A tryptophan in a loop, flanked by a proline and a phenylalanine, was the most distinctive residue of the site on the target, a DinB family protein from Bacteroidota. The binder was a helical miniprotein of 86 residues. All structures and binding outcomes described here came from computational prediction, and none was measured in the laboratory.

Target sequence: MNLKKMITDYSAYNLSANRQLVNWLSNQPEAELQKEVPSSFKGVLPTLNHIWAIEEMWCAHLFKNQDAVNRYGVQDLNSQEVFEGVLHRSAVIVEKVNQLSDEALIQNSYIKTPWFEANISVAEYLQHLFNHGTYHRGQIISMAHQLGFTEIPSTDFLFFSLTIANQ

Starting binder: GMTVEEKLEEIRELNEEIQDADIEEAAELIKEAFKLLFEVQKELQSNPGADPEDYEEFDILKDQAEYAAGRVSMELLEREREEEEQ

A model of the two together, with the target as the first chain:
Amino acid sequence: MNLKKMITDYSAYNLSANRQLVNWLSNQPEAELQKEVPSSFKGVLPTLNHIWAIEEMWCAHLFKNQDAVNRYGVQDLNSQEVFEGVLHRSAVIVEKVNQLSDEALIQNSYIKTPWFEANISVAEYLQHLFNHGTYHRGQIISMAHQLGFTEIPSTDFLFFSLTIANQ
Amino acid sequence: GMTVEEKLEEIRELNEEIQDADIEEAAELIKEAFKLLFEVQKELQSNPGADPEDYEEFDILKDQAEYAAGRVSMELLEREREEEEQ
């Protein structure tokens, strides 16, 4: 396994995990998707919007995407818009990662924001992005259990890795 | 110095203030919020008797601060790109 393969697989995992989650959520009653649940963002749909927002932000910083969408501060979330948006952005990130050379992946990128200043590799920023998605998907799964949802998907990275190793 | 609980309350107030601040003020408030978040994290991790409610509040406030920081970062990037296009 080389670095390019590892990061490419991680981006594919991120899209797969988001797709499994969205496919499952899209079959749930809208009232449950909109329900307030004690958590950082107070519900399933706001948390999924946060995953999307962070993917938009990192895509804009790392790839200079001109089609980036600003999801911060959006009120009265529309579930179909959030579902389509996060899957679209995750798929674009897979495409962008696939286009990166090995040299581009190890190249440091200087990024300064109000909450951090870093000069680390593109690969390390991507690792953070995909790890962030995993963290918040965990929050959604926890909320799903609280809401009594059934057939909750597993987004286990190892199972994903074993699935693609058999293809 | 401030207790963990006092720092958490200040972070909560900062997160609320950031929502209404203009972009330059919000950026400064975010820096202050993250300074306090790092201090709280260290205090909680070094205290085996830490109140579980403080851990829960810390997690919530950190996630909210990261969201606010992402907002400001995205807005600053959008402003920079508009200036480059002129």

The tryptophan, target W115, and its neighbour P114 met binder A27, I30 and F34 from helix 2, and A69, V72 and L76 from helix 3. Helix 3 also ran from a largely polar region around target S40, H50, Y135 and Q139, past M57, to the loop containing N65. Each candidate was made from the parent sequence, meaning the best design up to that point.

## Candidate 1

Together, I60->A, G70->L and S73->N left predicted binding about the same, and none was retained. Binder L70 reached target A53 and M57, but A60 nearly lost touch with target S40. Binder N73 gave up the serine's hydrogen bond to target H61 while meeting T113. Gains and losses may have cancelled.

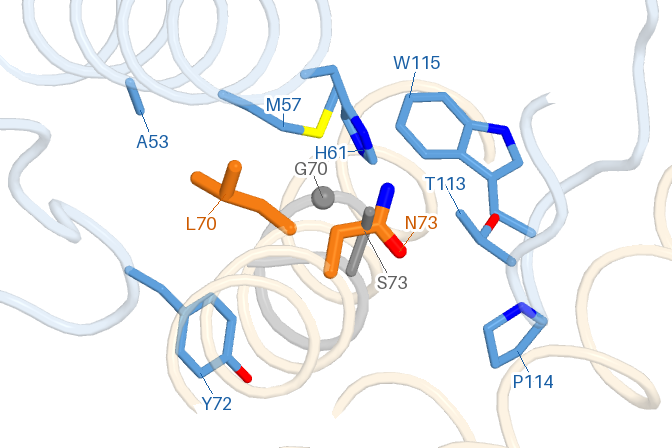
S73->N and G70->L near target A53, M57, H61 and T113, with old side chains gray, new ones orange and target residues blue. Here and below, any dashes link polar atoms that lie close in one sampled model; the text counts only contacts that most of the models share.

## Candidate 2

With I30->F, Y67->K and M74->A, predicted binding was far weaker. In the parent sequence, these positions had rested against target P114 and W115, against F41, H50 and Y72, and against the surface around M57, respectively. The candidate could not be placed reliably on the target, so no new contacts could explain the loss.

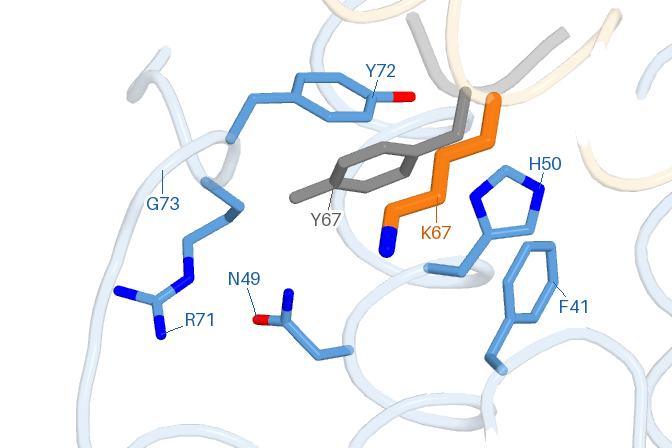
Y67->K with target F41, H50 and Y72.

## Candidate 3

The single substitution S73->M strengthened predicted binding and entered the parent sequence. The serine had touched target M57 and hydrogen-bonded to H61. Methionine lost that bond but lay against target M57, W58, I111, W115 and F116, while binder A27 and K31 gained contacts with the W115 loop. Its long, flexible, nonpolar side chain probably filled a hydrophobic recess that serine had left open.

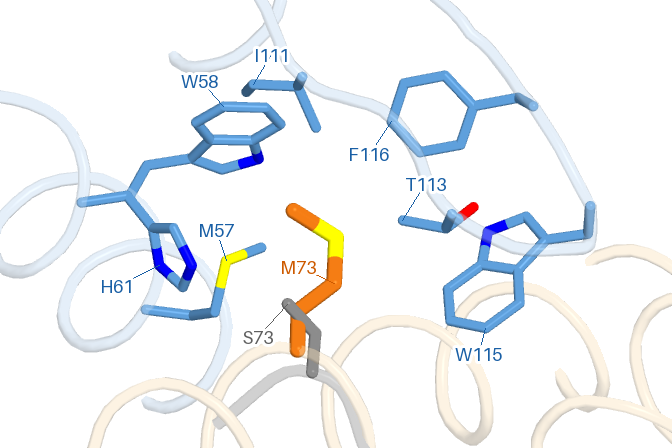
S73->M among target M57, W58, I111, W115 and F116.

## Candidate 4

Combining K62->H, R71->E and L77->K gave a poorer predicted binder. Binder H62 lost a marginal contact with target Y135, and E71 added one with target R71. Binder K77 only grazed target A60 and H61, where leucine had sat closely. Losing that nonpolar contact was a plausible cause, though it was not tested alone.

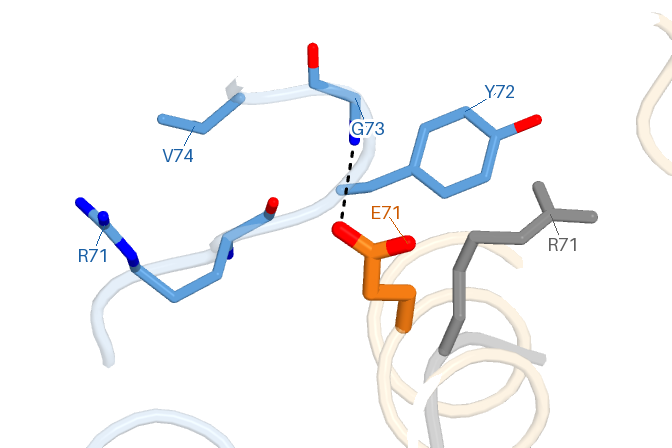
Binder R71->E beside target R71 and Y72.

## Candidate 5

The predicted effect of I18->V was neutral, and the parent sequence stood. Neither side chain at this helix 1 position made lasting contact with the target.

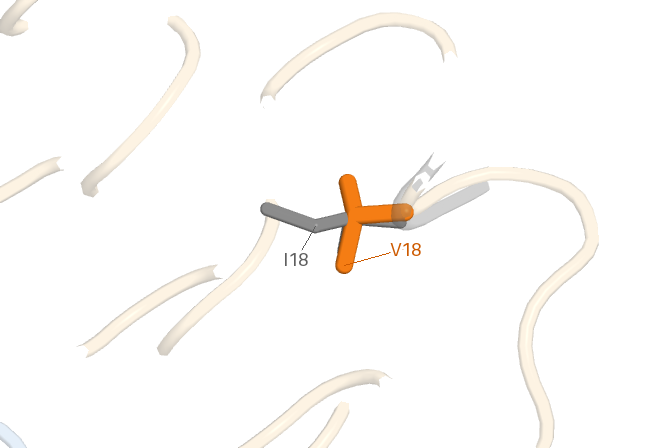
I18->V, with no target residue near enough to be drawn.

## Candidate 6

After M73->V, predicted binding was weaker. Valine kept contact with target M57 and W115 but lost W58, I111 and F116. It was still nonpolar, which suggested that the recess also called for reach.

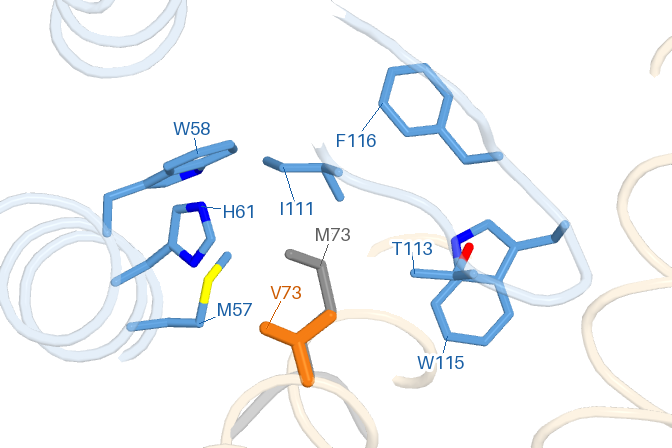
M73->V with target M57, W58, I111, W115 and F116.

## Candidate 7

I23->V, Y67->Q and M73->L made little difference to predicted binding and were not adopted. Binder position 23 stayed off the interface, and L73 contacted only target M57. Binder Q67 remained against target F41, H50 and Y72, exchanging a hydrogen bond to the G73 backbone for one to H50. That bond may have offset the leucine's reduced contact, or leucine may simply have been tolerated.

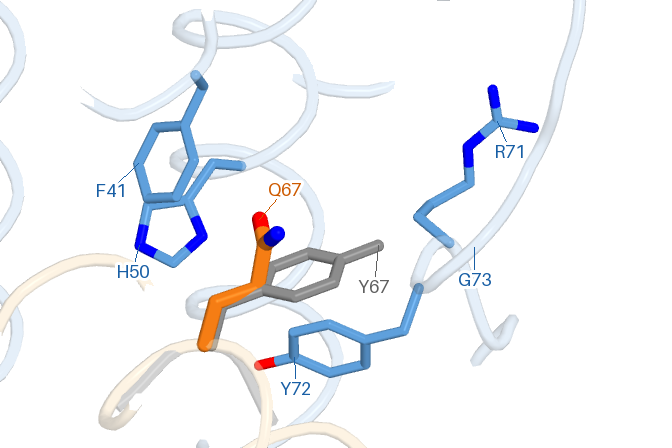
Y67->Q beside target F41, H50, Y72 and G73.

## Candidate 8

The predicted effect of A27->L, G70->L and E78->N was strongly negative. Binder L27 lost contact with target W115, and N78 lost the hydrogen bond to target N70, although L70 gained target A53, I54 and M57. Added bulk may have disturbed the fit, but L70 had also appeared in the neutral first candidate, and the cause remained unresolved.

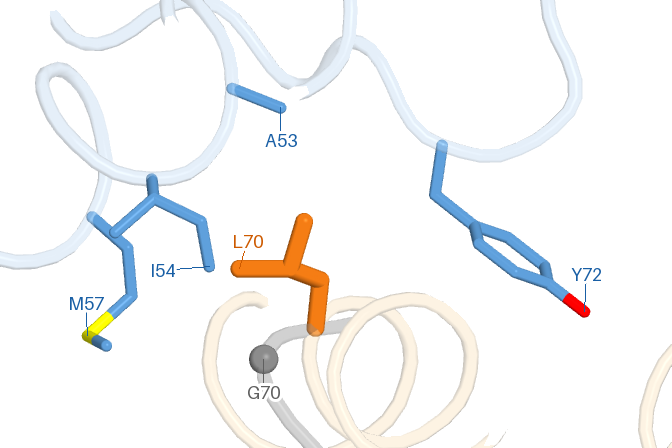
G70->L near target A53, I54 and M57.

## Candidate 9

D63->A alone produced a far poorer predicted binder. The aspartate had hydrogen-bonded to target S40, Y135 and Q139, whereas alanine merely touched S40 and F41. Binder I60 and Q64 also lost their contacts with target S40. A carboxylate can accept bonds from several donors at once, and this one probably anchored its end of helix 3.

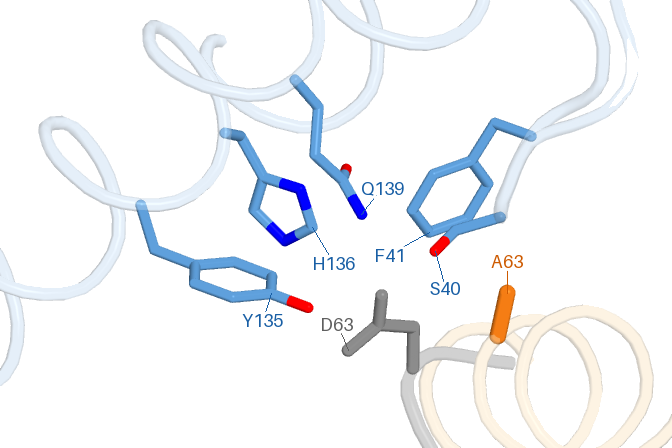
D63->A with target S40, F41, Y135 and Q139.

## Candidate 10

With D63->Y, M74->S and R81->D, predicted binding was much weaker, and no dependable complex emerged. The replaced residues had supplied the three hydrogen bonds just described, contacts around target M57, and a bond to the target N65 backbone. Losing D63 was a likely contributor, but its share could not be separated.

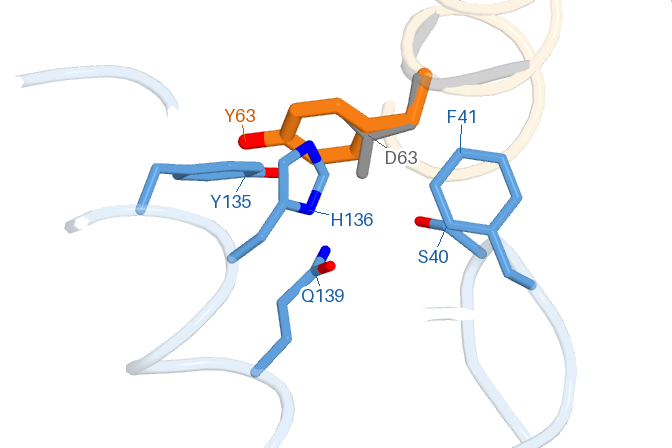
D63->Y, overlaid on the parent's pose, near target S40, Y135 and Q139.

## Candidate 11

I30->V, Y67->D and E78->H yielded a better predicted binder, and all three were carried forward. Binder V30 still touched target W115, while H78 gave up the glutamate's bond to target N70. Binder D67 kept the tyrosine's contacts with target F41, H50 and Y72, but hydrogen-bonded to H50 instead of the G73 backbone. Carboxylates pair well with histidine, although this candidate alone could not assign credit.

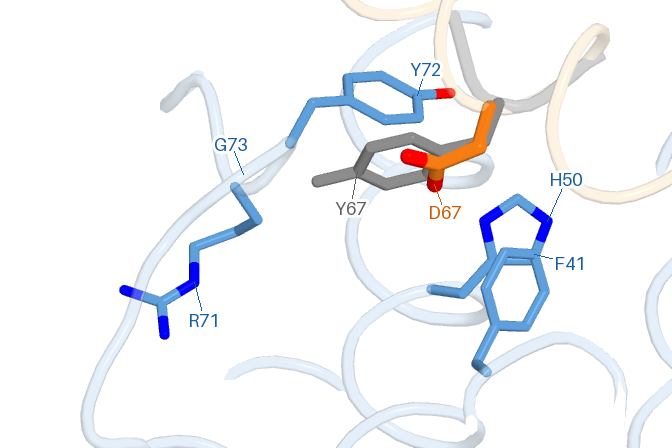
Y67->D beside target F41, H50 and Y72.

## Candidate 12

The reversal D67->Y had a negative predicted effect. Tyrosine bonded to the backbone of target R71 and G73 but lost the bond to H50, and binder M74 lost contact with target N70 and Y72. This isolated an advantage for aspartate, probably arising from its pairing with the histidine.

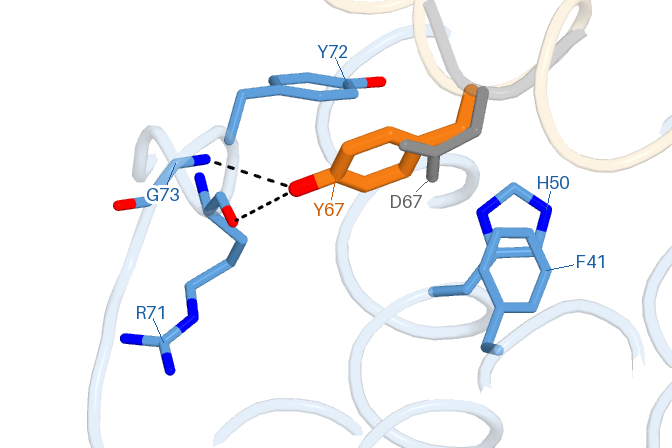
D67->Y with target H50, R71, Y72 and G73.

## Candidate 13

When V30->M, I60->Q and R71->L were introduced, predicted binding weakened. All three positions kept their partners, with Q60 adding target S39 and L71 adding target R71. Elsewhere, target Y72 lost contact with binder D67 and M74 and met binder A21, I23 and V72. That rearrangement may have been costly, but the contacts identified no single cause.

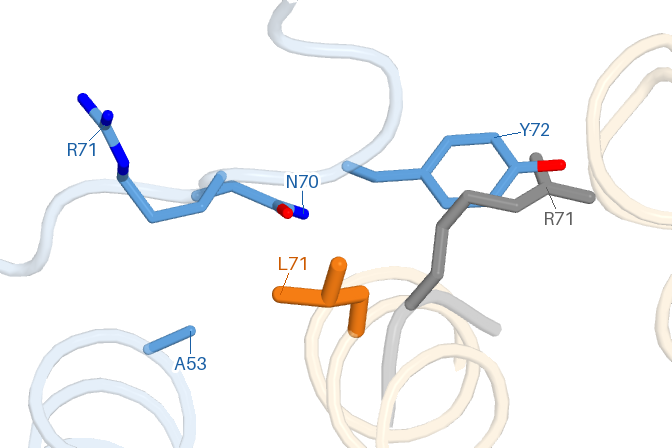
Binder R71->L near target N70, R71 and Y72.

## Candidate 14

F34->I left predicted binding essentially unchanged and was not kept. Both side chains lay against target W115, so an aromatic ring appeared unnecessary at this helix 2 position.

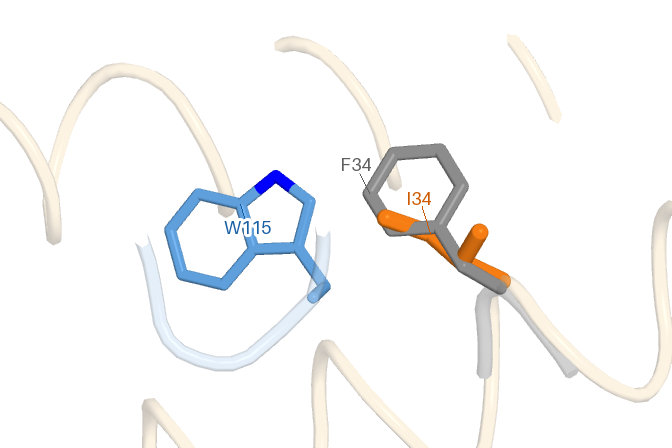
F34->I beside target W115.

## Candidate 15

A69->M, E75->Q and R81->W had a positive predicted effect and joined the parent sequence. Binder M69 extended from target W115 to F116, while Q75, like the glutamate, only brushed target N70. Binder W81 traded the arginine's hydrogen bonds to the target backbone for broad contact with A60, K64, N65 and Q66. Target W115 gained a bond to the binder A27 backbone but lost contact with binder K31 and F34. Greater burial of nonpolar surface could explain the gain, though no substitution was tested separately.

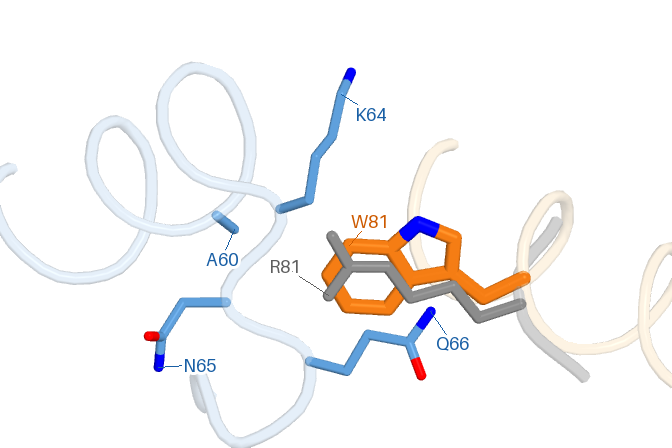
R81->W with target A60, K64, N65 and Q66.

## Candidate 16

D67->I made predicted binding far weaker. Isoleucine still touched target F41 and Y72 but lost H50 altogether. Binder D63 also lost its bond to target Y135, and binder I60 its contact with target S40. Despite the nearby aromatic rings, the position appeared to need a side chain capable of hydrogen bonding.

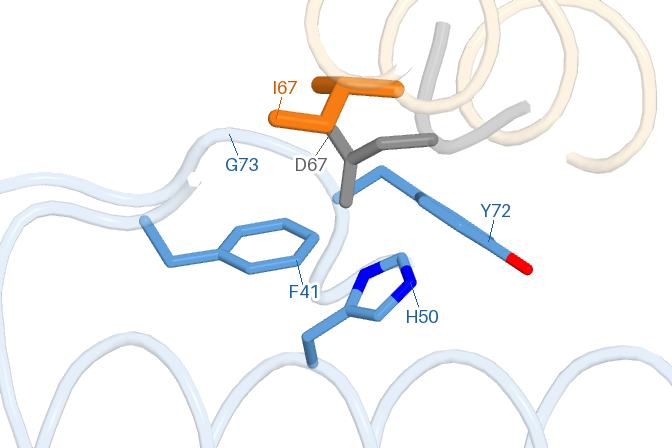
D67->I near target F41, H50 and Y72.

## The resulting design

Candidate 15 was the best overall, a far better predicted binder than the starting design, with a confidently modelled interface. It carried I30->V, Y67->D, A69->M, S73->M, E75->Q, E78->H and R81->W.

Final binder: GMTVEEKLEEIRELNEEIQDADIEEAAELVKEAFKLLFEVQKELQSNPGADPEDYEEFDILKDQAEDAMGRVMMQLLHREWEEEEQ

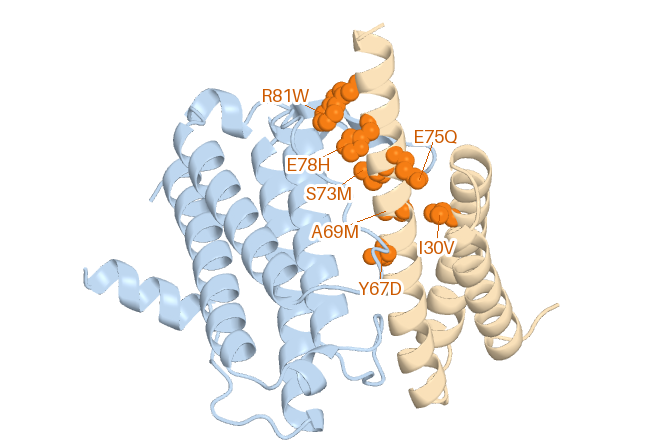
The final complex, with the target pale blue, the binder pale orange and side chains that differ from the start shown as orange spheres.

## What the predictions favored

Binder helix 3 carried most of the interface, and single substitutions supported three preferences along it. The predictions favored aspartate at position 63, bonded to target S40, Y135 and Q139, and another aspartate at 67, bonded to target H50. At 73 they favored a long nonpolar side chain between target M57 and W115, with methionine outperforming serine and valine.

Evidence elsewhere was less direct. The best design placed binder M69 against target W115 and F116, M74 against M57, L77 against A60 and H61, and W81 along the N65 loop. On helix 2, the small nonpolar A27 and V30 met target W115, and position 34 accepted either phenylalanine or isoleucine.

The predictions argued most strongly against replacing either aspartate with a nonpolar residue, and also against shortening M73 to valine. Combinations that enlarged binder A27 or position 30, shortened M74 or put a charge at 77 fared poorly too, although their individual effects remained unknown.